# Side-chain changes in a nanobody against a phage tail assembly protein

The target is a phage tail assembly protein from Acetobacter orientalis.

Target sequence: MNSEATVADDLPPTLTIELDPPIEVKGGATYSELNLSEPLSGQVLNAEKHLKGNFGAAELRLYALTLVSQNSGVPMNVLRDYCPIGTLNRAANYLQRFIEAGQGTGAS

Starting nanobody, numbered sequentially along the chain: QVQLQESGGGLVQAGGSLRLSCAASGQRHEYIAIGWFRQAPGKEREFVALIVERRSRLYYADSVQGRFTISRDNAETTVYLQMNSLKPEDTAVYYCAAAVVHNKFYGGLKSYWGQGTQVTVSS

Computed backbone of the complex, before any changes:
Amino acid sequence: MNSEATVADDLPPTLTIELDPPIEVKGGATYSELNLSEPLSGQVLNAEKHLKGNFGAAELRLYALTLVSQNSGVPMNVLRDYCPIGTLNRAANYLQRFIEAGQGTGAS
Amino acid sequence: QVQLQESGGGLVQAGGSLRLSCAASGQRHEYIAIGWFRQAPGKEREFVALIVERRSRLYYADSVQGRFTISRDNAETTVYLQMNSLKPEDTAVYYCAAAVVHNKFYGGLKSYWGQGTQVTVSS
């Protein structure tokens, strides 16, 4: 029982980020939070497609939006049009930690 | 801060080969992806090849598929672009770029770019 976890133990299995104020979509839903968990491999693959265009700020933004939208269930247009950039970055950074924690498994 | 340094460019005849190298240095970061882009005179910069660190997936622009190969060494700090069957249309400045996670709470993904290396393919 000595396969103790490392810094990766600081990665909670889920994260809820509050949207304050809540996002109220005209004629639609209200979103008060982002509920995040470990990304599915398909979610990661879909986000990666944006990196094939250019490594500019827009492509990195689309990578983050796609990853967070698919993981949280919040529609892409809602995140793009209403989610504060700092909140989006926090969400994306959390999800990326799972991807980084598995780094190297398929590289050898 | 990440610094990228390209090497291996030069002049080559059509049908020839070149191998570009991209050495990454600076603070250690987890890389999302490292890739090659190119810019010919009077044109916009375009994607050439990409290696995604997670699962080592490789992507290529259609124009170079089957002729170019992106790879990395086992020491992990250098990414290569092997360019075979070169055509005059491949003439461009080739840039190495990396996408990384830059900070913890309010940052996001950032890209870093090398200075570029000239590739000239004569007919």

All structures and binding effects described here are predicted by computation, and none has been measured.

1. The first variant combines I32L in CDR1 with L109H and S111T in CDR3. Originally, I32 rests against target Y63 and Q96, L109 against target L60 and Y63, and S111 hydrogen-bonds to the backbone of target F55. Predicted binding is reduced, so the starting nanobody remains the working design. No reliable pose emerges, although polar histidine may suit the hydrophobic L60 patch less well than leucine.

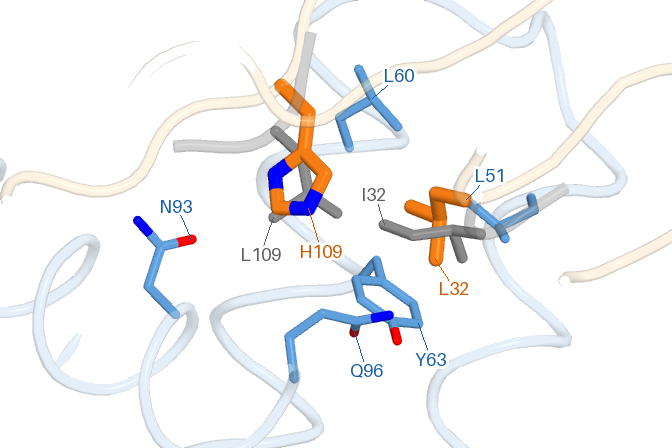
I32L and L109H near target L60, Y63 and Q96, with old side chains gray, new ones orange and target residues blue. Dashes in these pictures mark polar contacts in a single prediction; a bond that most other predictions lack is treated as absent in the text.

2. V52K, A97L and V101N replace binder residues that touch target E48, F55 and Q96, respectively. The variant is a much poorer predicted binder and is dropped. Its placement is uncertain, but leucine could crowd target F55 where alanine fits.

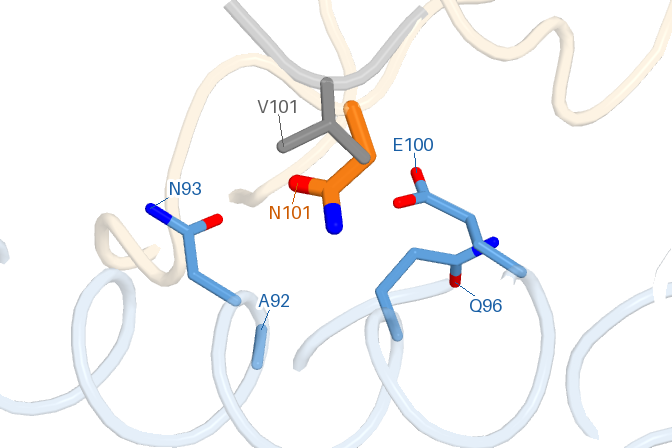
V101N, laid onto the earlier pose, near target A92, N93, Q96 and E100.

3. A33L enlarges a CDR1 residue that grazes target L51 and F55, while R55T shortens a CDR2 residue that grazes target S41 and G106. The pair is predicted to be very damaging and is not kept. Without a dependable pose, contacts cannot explain the loss.

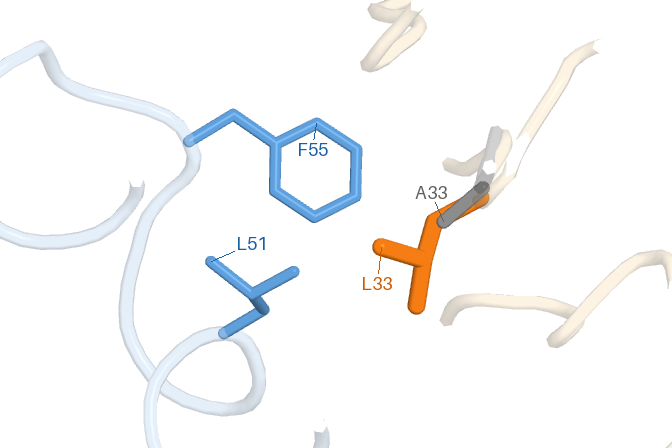
A33L beside target L51 and F55.

4. G35A, A97G and F105L come together. Binder G35 brushes target F55, A97 packs against that ring, and F105 skims target R90 and N93. Predicted binding is essentially unchanged, and the working design stays. Binder A35 now meets target F55 as G97 and F37 lose their packing on it, so the gains and losses may cancel.

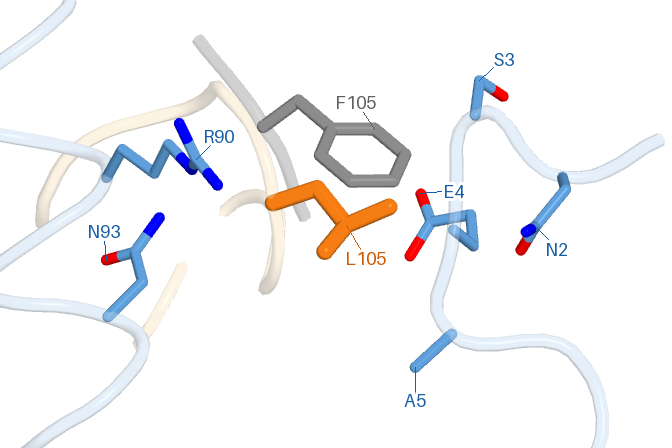
F105L near target R90, N93 and N2 through A5.

5. L50I alters a CDR2 residue lying against target L51 and F55, and K104R a CDR3 residue at the edge of target N93. The changes are predicted to be tolerated but bring no gain and are not adopted. Binder I50 preserves both contacts. R104 makes a backbone hydrogen bond to target N93 and a salt bridge with target E100, perhaps offset by repulsion from target R97.

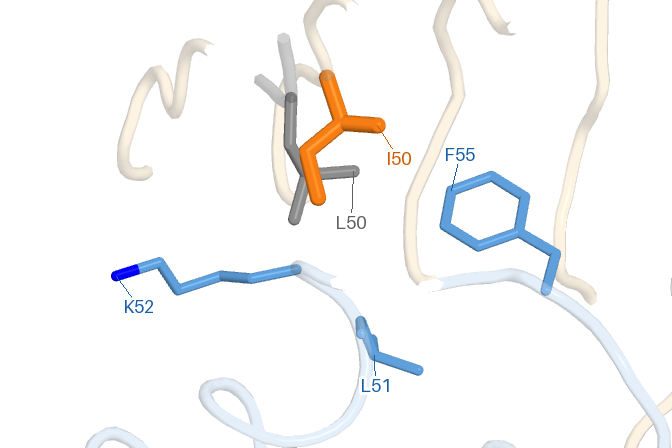
L50I beside target L51, K52 and F55.

6. R54A removes a CDR2 arginine that touches target I99 and hydrogen-bonds to its backbone; F105D replaces the ring skimming target R90 and N93. The modelled interface improves, and this becomes the working design. The backbone of binder A54 bonds to target Q103, D105 has no lasting contact, and binder H102 replaces N103 in bonding to target N93. Shedding bulky peripheral groups may help, but the contacts give no clear explanation.

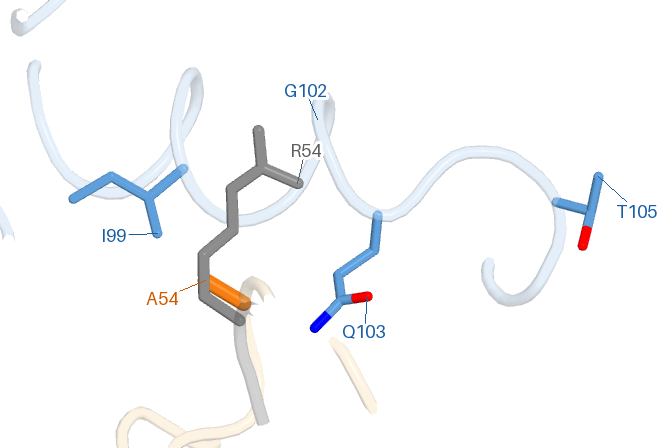
R54A near target I99, G102, Q103 and T105.

7. The next changes are Y59K, G107H and S111F. Binder Y59 hydrogen-bonds to target E48 and lies along target K52, G107 just reaches target N89, and S111 bonds to the target F55 backbone. Predicted binding is sharply reduced, and the variant is discarded. No trustworthy pose is found; removing two hydrogen-bonding hydroxyls is a plausible cause.

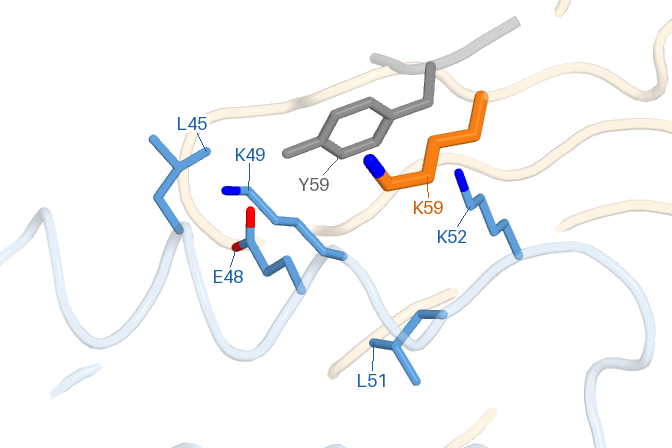
Y59K near target L45, E48 and K52.

8. H29D replaces a CDR1 histidine touching target E100, and R57Y a CDR2 arginine that lies against target L45 and forms a salt bridge with target E48. This is a poorer predicted binder and is set aside. Binder D29 makes no steady contact, while Y57 retains only target L45. The lost charge pair probably matters, and aspartate may also be repelled by target E100.

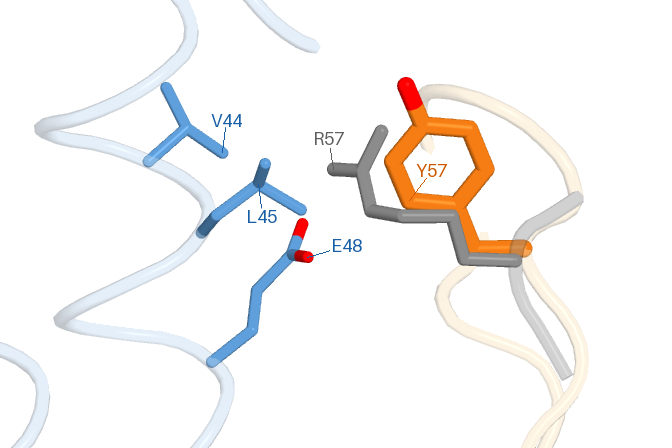
R57Y beside target V44, L45 and E48.

9. L50W enlarges the leucine against target L51 and F55, and R57I replaces the arginine paired with target E48. The modelled interface deteriorates greatly, so neither is retained. The binder cannot be placed with confidence. Tryptophan may be too large for the site, and isoleucine cannot form a salt bridge.

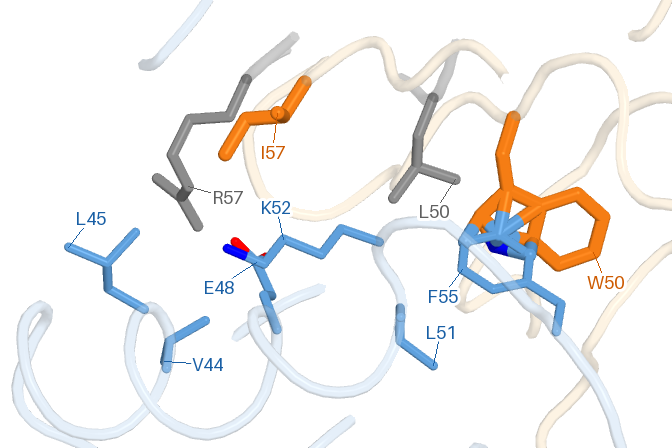
R57I and L50W near target L45, E48, L51 and F55.

10. This variant carries H29S, E53S and L109G. Binder H29 touches target E100, the E53 backbone bonds to target Q103, and L109 covers target L60 and Y63. Predicted binding is reduced, leaving the working design as it was. In a shifted pose, binder S53 adds a hydrogen bond to target Q96, but S29 and G109 hardly reach the target. Losing leucine's hydrophobic packing may outweigh the new bond.

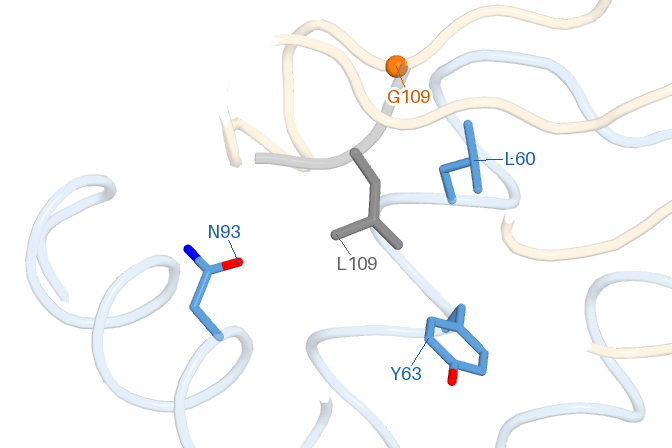
L109G near target L60, Y63 and N93.

11. I32F, R55T and G107L span all three CDRs. Binder I32 contacts target Y63 and Q96, whereas R55 and G107 only graze target S41 and N89, respectively. The combination is predicted to be highly advantageous and becomes the working design. The pose shifts: binder F32 meets target L51 and Y63, and T55 hydrogen-bonds to target E48. L107 nestles among target A64, L65, L88 and N89, with a backbone bond to target R61. Neighbouring binder Y106 gains packing on target Q96 and a hydrogen bond to target E100. Filling a largely nonpolar site between helices probably contributes, although no change is tested alone.

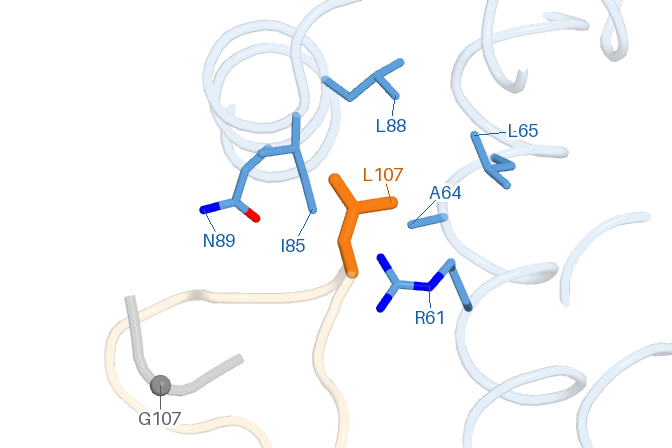
G107L among target R61, A64, L65, L88 and N89, with the old binder laid onto the new pose.

12. R57N, Y106F and S111T alter three polar contacts: the R57 salt bridge with target E48, the Y106 hydrogen bond to target E100, and the S111 bond to the target F55 backbone. The result is a far poorer predicted binder, which is dropped. Binder T111 keeps its bond, N57 trades the salt bridge for a hydrogen bond, and F106 packs more widely but loses target E100. Weaker pairing with the two glutamates is the likely cost.

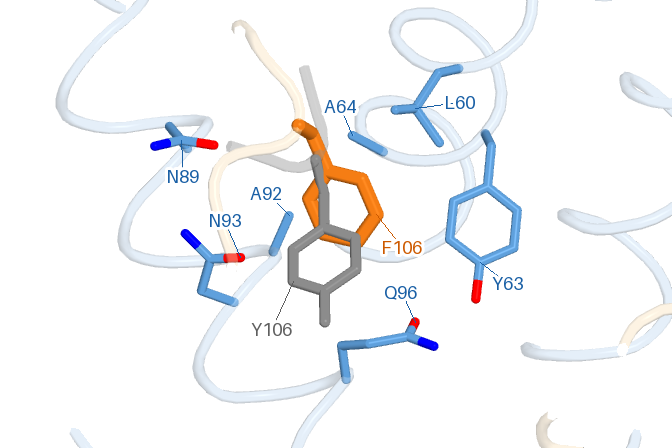
Y106F among target L60, N89, A92, N93 and Q96.

13. I34M changes a CDR1 residue with no stable contact, alongside L109P and S111T, where the old residues rest on target L60 and F55, respectively. Predicted binding is greatly reduced, and the working design stands. Binder M34 brushes target F55, P109 still touches target L60, and T111 keeps its hydrogen bond but loses its packing. Binder L107 also parts from target A64, suggesting that CDR3 sits less snugly.

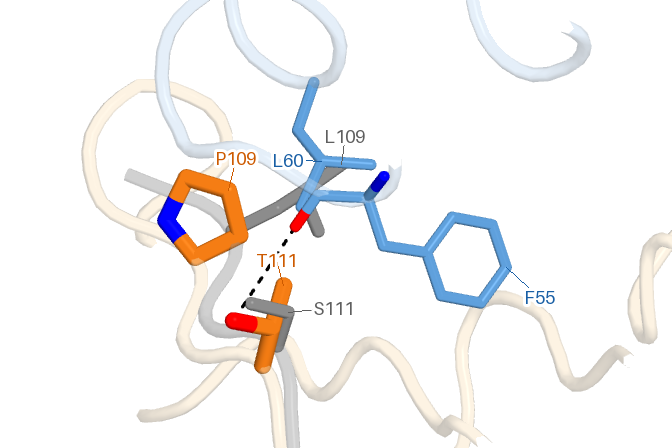
S111T and L109P beside target F55 and L60.

14. S56N alters a CDR2 residue without a steady partner, and D105K reverses the charge of one that grazes target N89. The modelled interface deteriorates, and both changes are left behind. Binder N56 skims target Q103 and the K105 backbone bonds to target N93. However, binder Y106 exchanges target Q96 and E100 for N89 and R90, so the harm may come from displacing a neighbour.

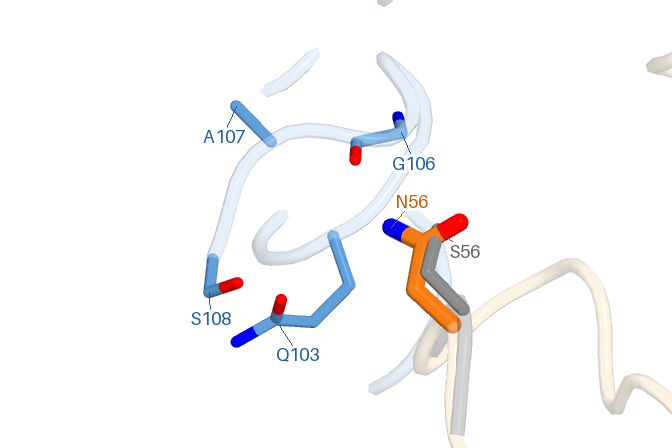
S56N near target Q103, G106, A107 and S108.

15. E30S, at a CDR1 position with no persistent contact, accompanies Y106F, where tyrosine lies against target N93 and Q96 and bonds to target E100. The pair is predicted to be severely damaging and is rejected. Binder S30 remains unengaged. F106 adds packing on target Y63, A64 and A92, but the E100 bond disappears, as does binder L107's bond to target R61. The tyrosine hydroxyl may help position the loop, though E30S could contribute to the loss.

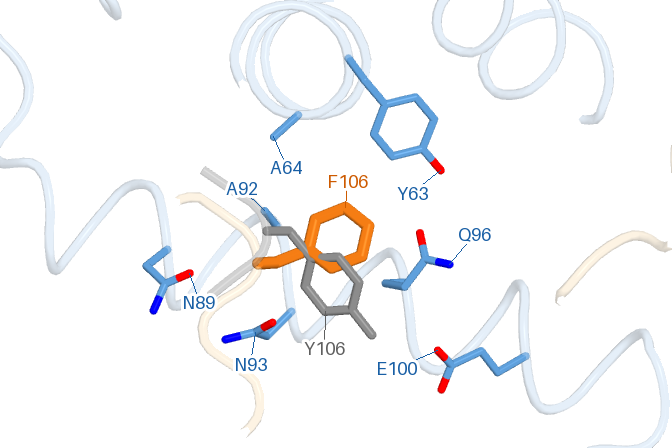
Y106F among target Y63, A64, A92, Q96 and E100.

16. Y106F is now paired with L109P, removing the hydroxyl bonded to target E100 and the leucine against target L60. Predicted binding is reduced, and the variant is not kept. Binder F106 retains tyrosine's other contacts, P109 touches target A57 and L60, and L107 loses target A64. The missing hydrogen bond is again a plausible cause, as is proline's constraint on the backbone.

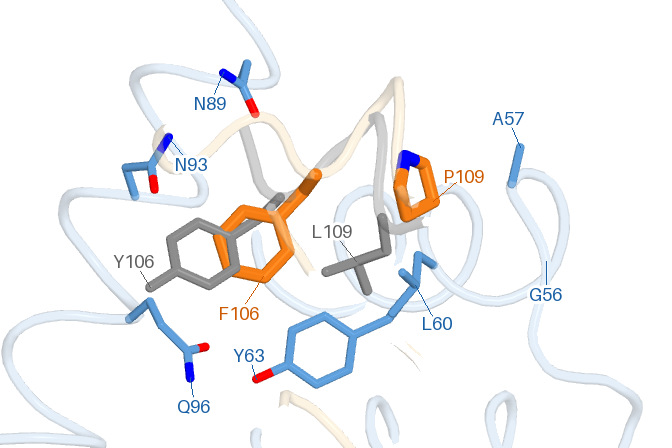
Y106F and L109P near target A57, L60, N89, N93 and Q96.

17. A33L enlarges the alanine just reaching target F55, while Y106F removes the hydroxyl that engages target E100. The modelled interface deteriorates markedly, and the working design is retained. Binder L33 meets target L51 and F55, but L50 loses target L51, suggesting competition for space. F106 lies against target Y63, A64, A92 and Q96, packing that apparently fails to make up for the losses.

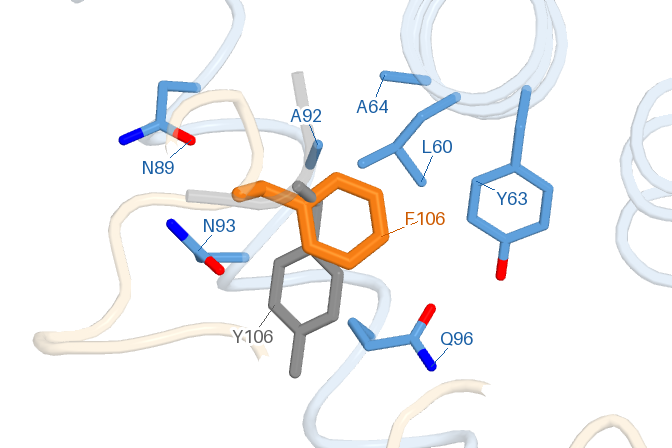
Y106F beside target Y63, A64, A92 and Q96.

18. A33L and Y106F, at the positions facing target F55 and E100, are joined by N103S, at a CDR3 residue with no regular contact. This is a much poorer predicted binder and is discarded. Binder L33 again meets target L51 and F55, S103 grazes target N93, and F106 spreads onto target Y63, A64 and A92. Binder L107 loses target R61 and A64, consistent with a loop that seats differently without the E100 bond.

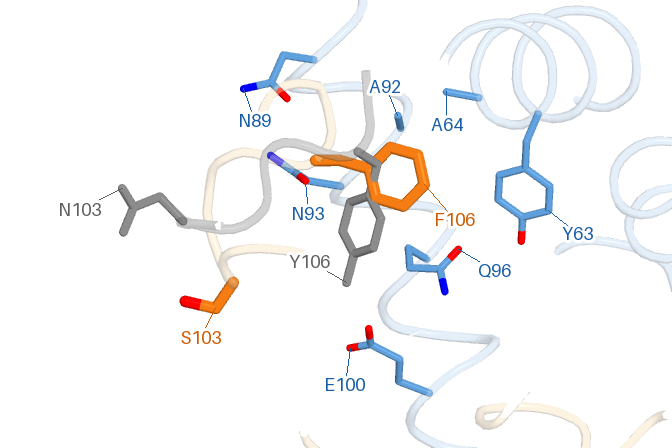
Y106F and N103S near target Y63, A64, N93 and E100.

19. T55Y, K104N and L107D are made together. Binder T55 hydrogen-bonds to target E48, the K104 backbone bonds to target N93, and L107 occupies the site around target A64, L65 and L88. Predicted binding is strongly reduced, and the changes are not adopted. The pose shifts, with binder Y55 only brushing target Q103, and N104 and D107 making backbone bonds to target N93. Aspartate leaves the nonpolar site, probably because burying a charge there is costly.

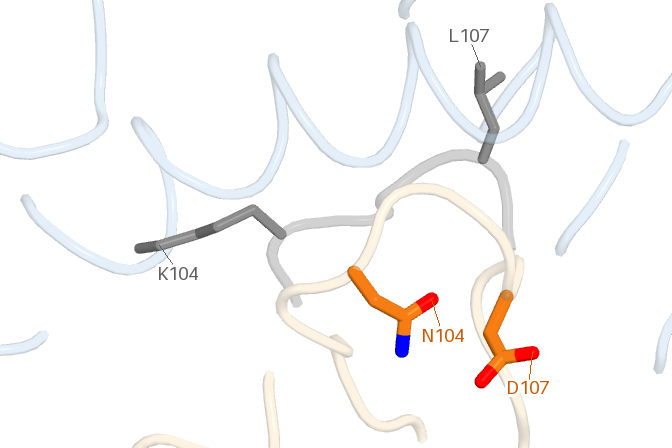
L107D and K104N, with the old binder laid onto the new pose and no target residues drawn.

The best design overall is variant 11, a far better predicted binder than the starting nanobody. It carries I32F, R54A, R55T, F105D and G107L.

Final sequence: QVQLQESGGGLVQAGGSLRLSCAASGQRHEYFAIGWFRQAPGKEREFVALIVEATSRLYYADSVQGRFTISRDNAETTVYLQMNSLKPEDTAVYYCAAAVVHNKDYLGLKSYWGQGTQVTVSS

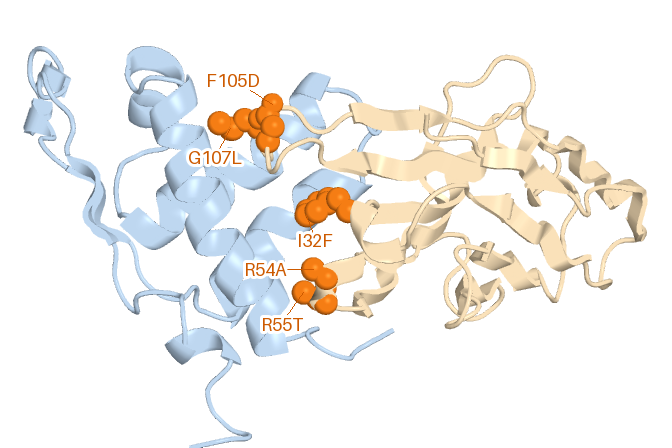
The final complex, with the target pale blue, the binder pale orange and side chains that differ from the start as orange spheres.

The predictions favor a binder that covers this target's nonpolar patches and supplies polar partners for its glutamates E48 and E100. In CDR3, that means leucine at 107 against target A64, L65 and L88, leucine at 109 on target L60, and tyrosine at 106 reaching target E100. Around target E48, they favor a positive charge at binder R57, supported by hydrogen bonds from binder T55 and Y59.

Target F55 is enclosed by binder F37, L50 and W113 together with the small A97, A99 and S111, the last also bonding to its backbone. Nearby, the aromatic binder residues F32 and F47 cover target L51 and Y63, and target K52, respectively.

The predictions disfavor variants that remove the hydroxyl at binder 106 or the charge at 57, put aspartate at 107, replace L109 or S111, or add bulk at 33, 50 or 97. Because every variant combines changes, these preferences are inferences, best supported where they recur, as with Y106 and R57.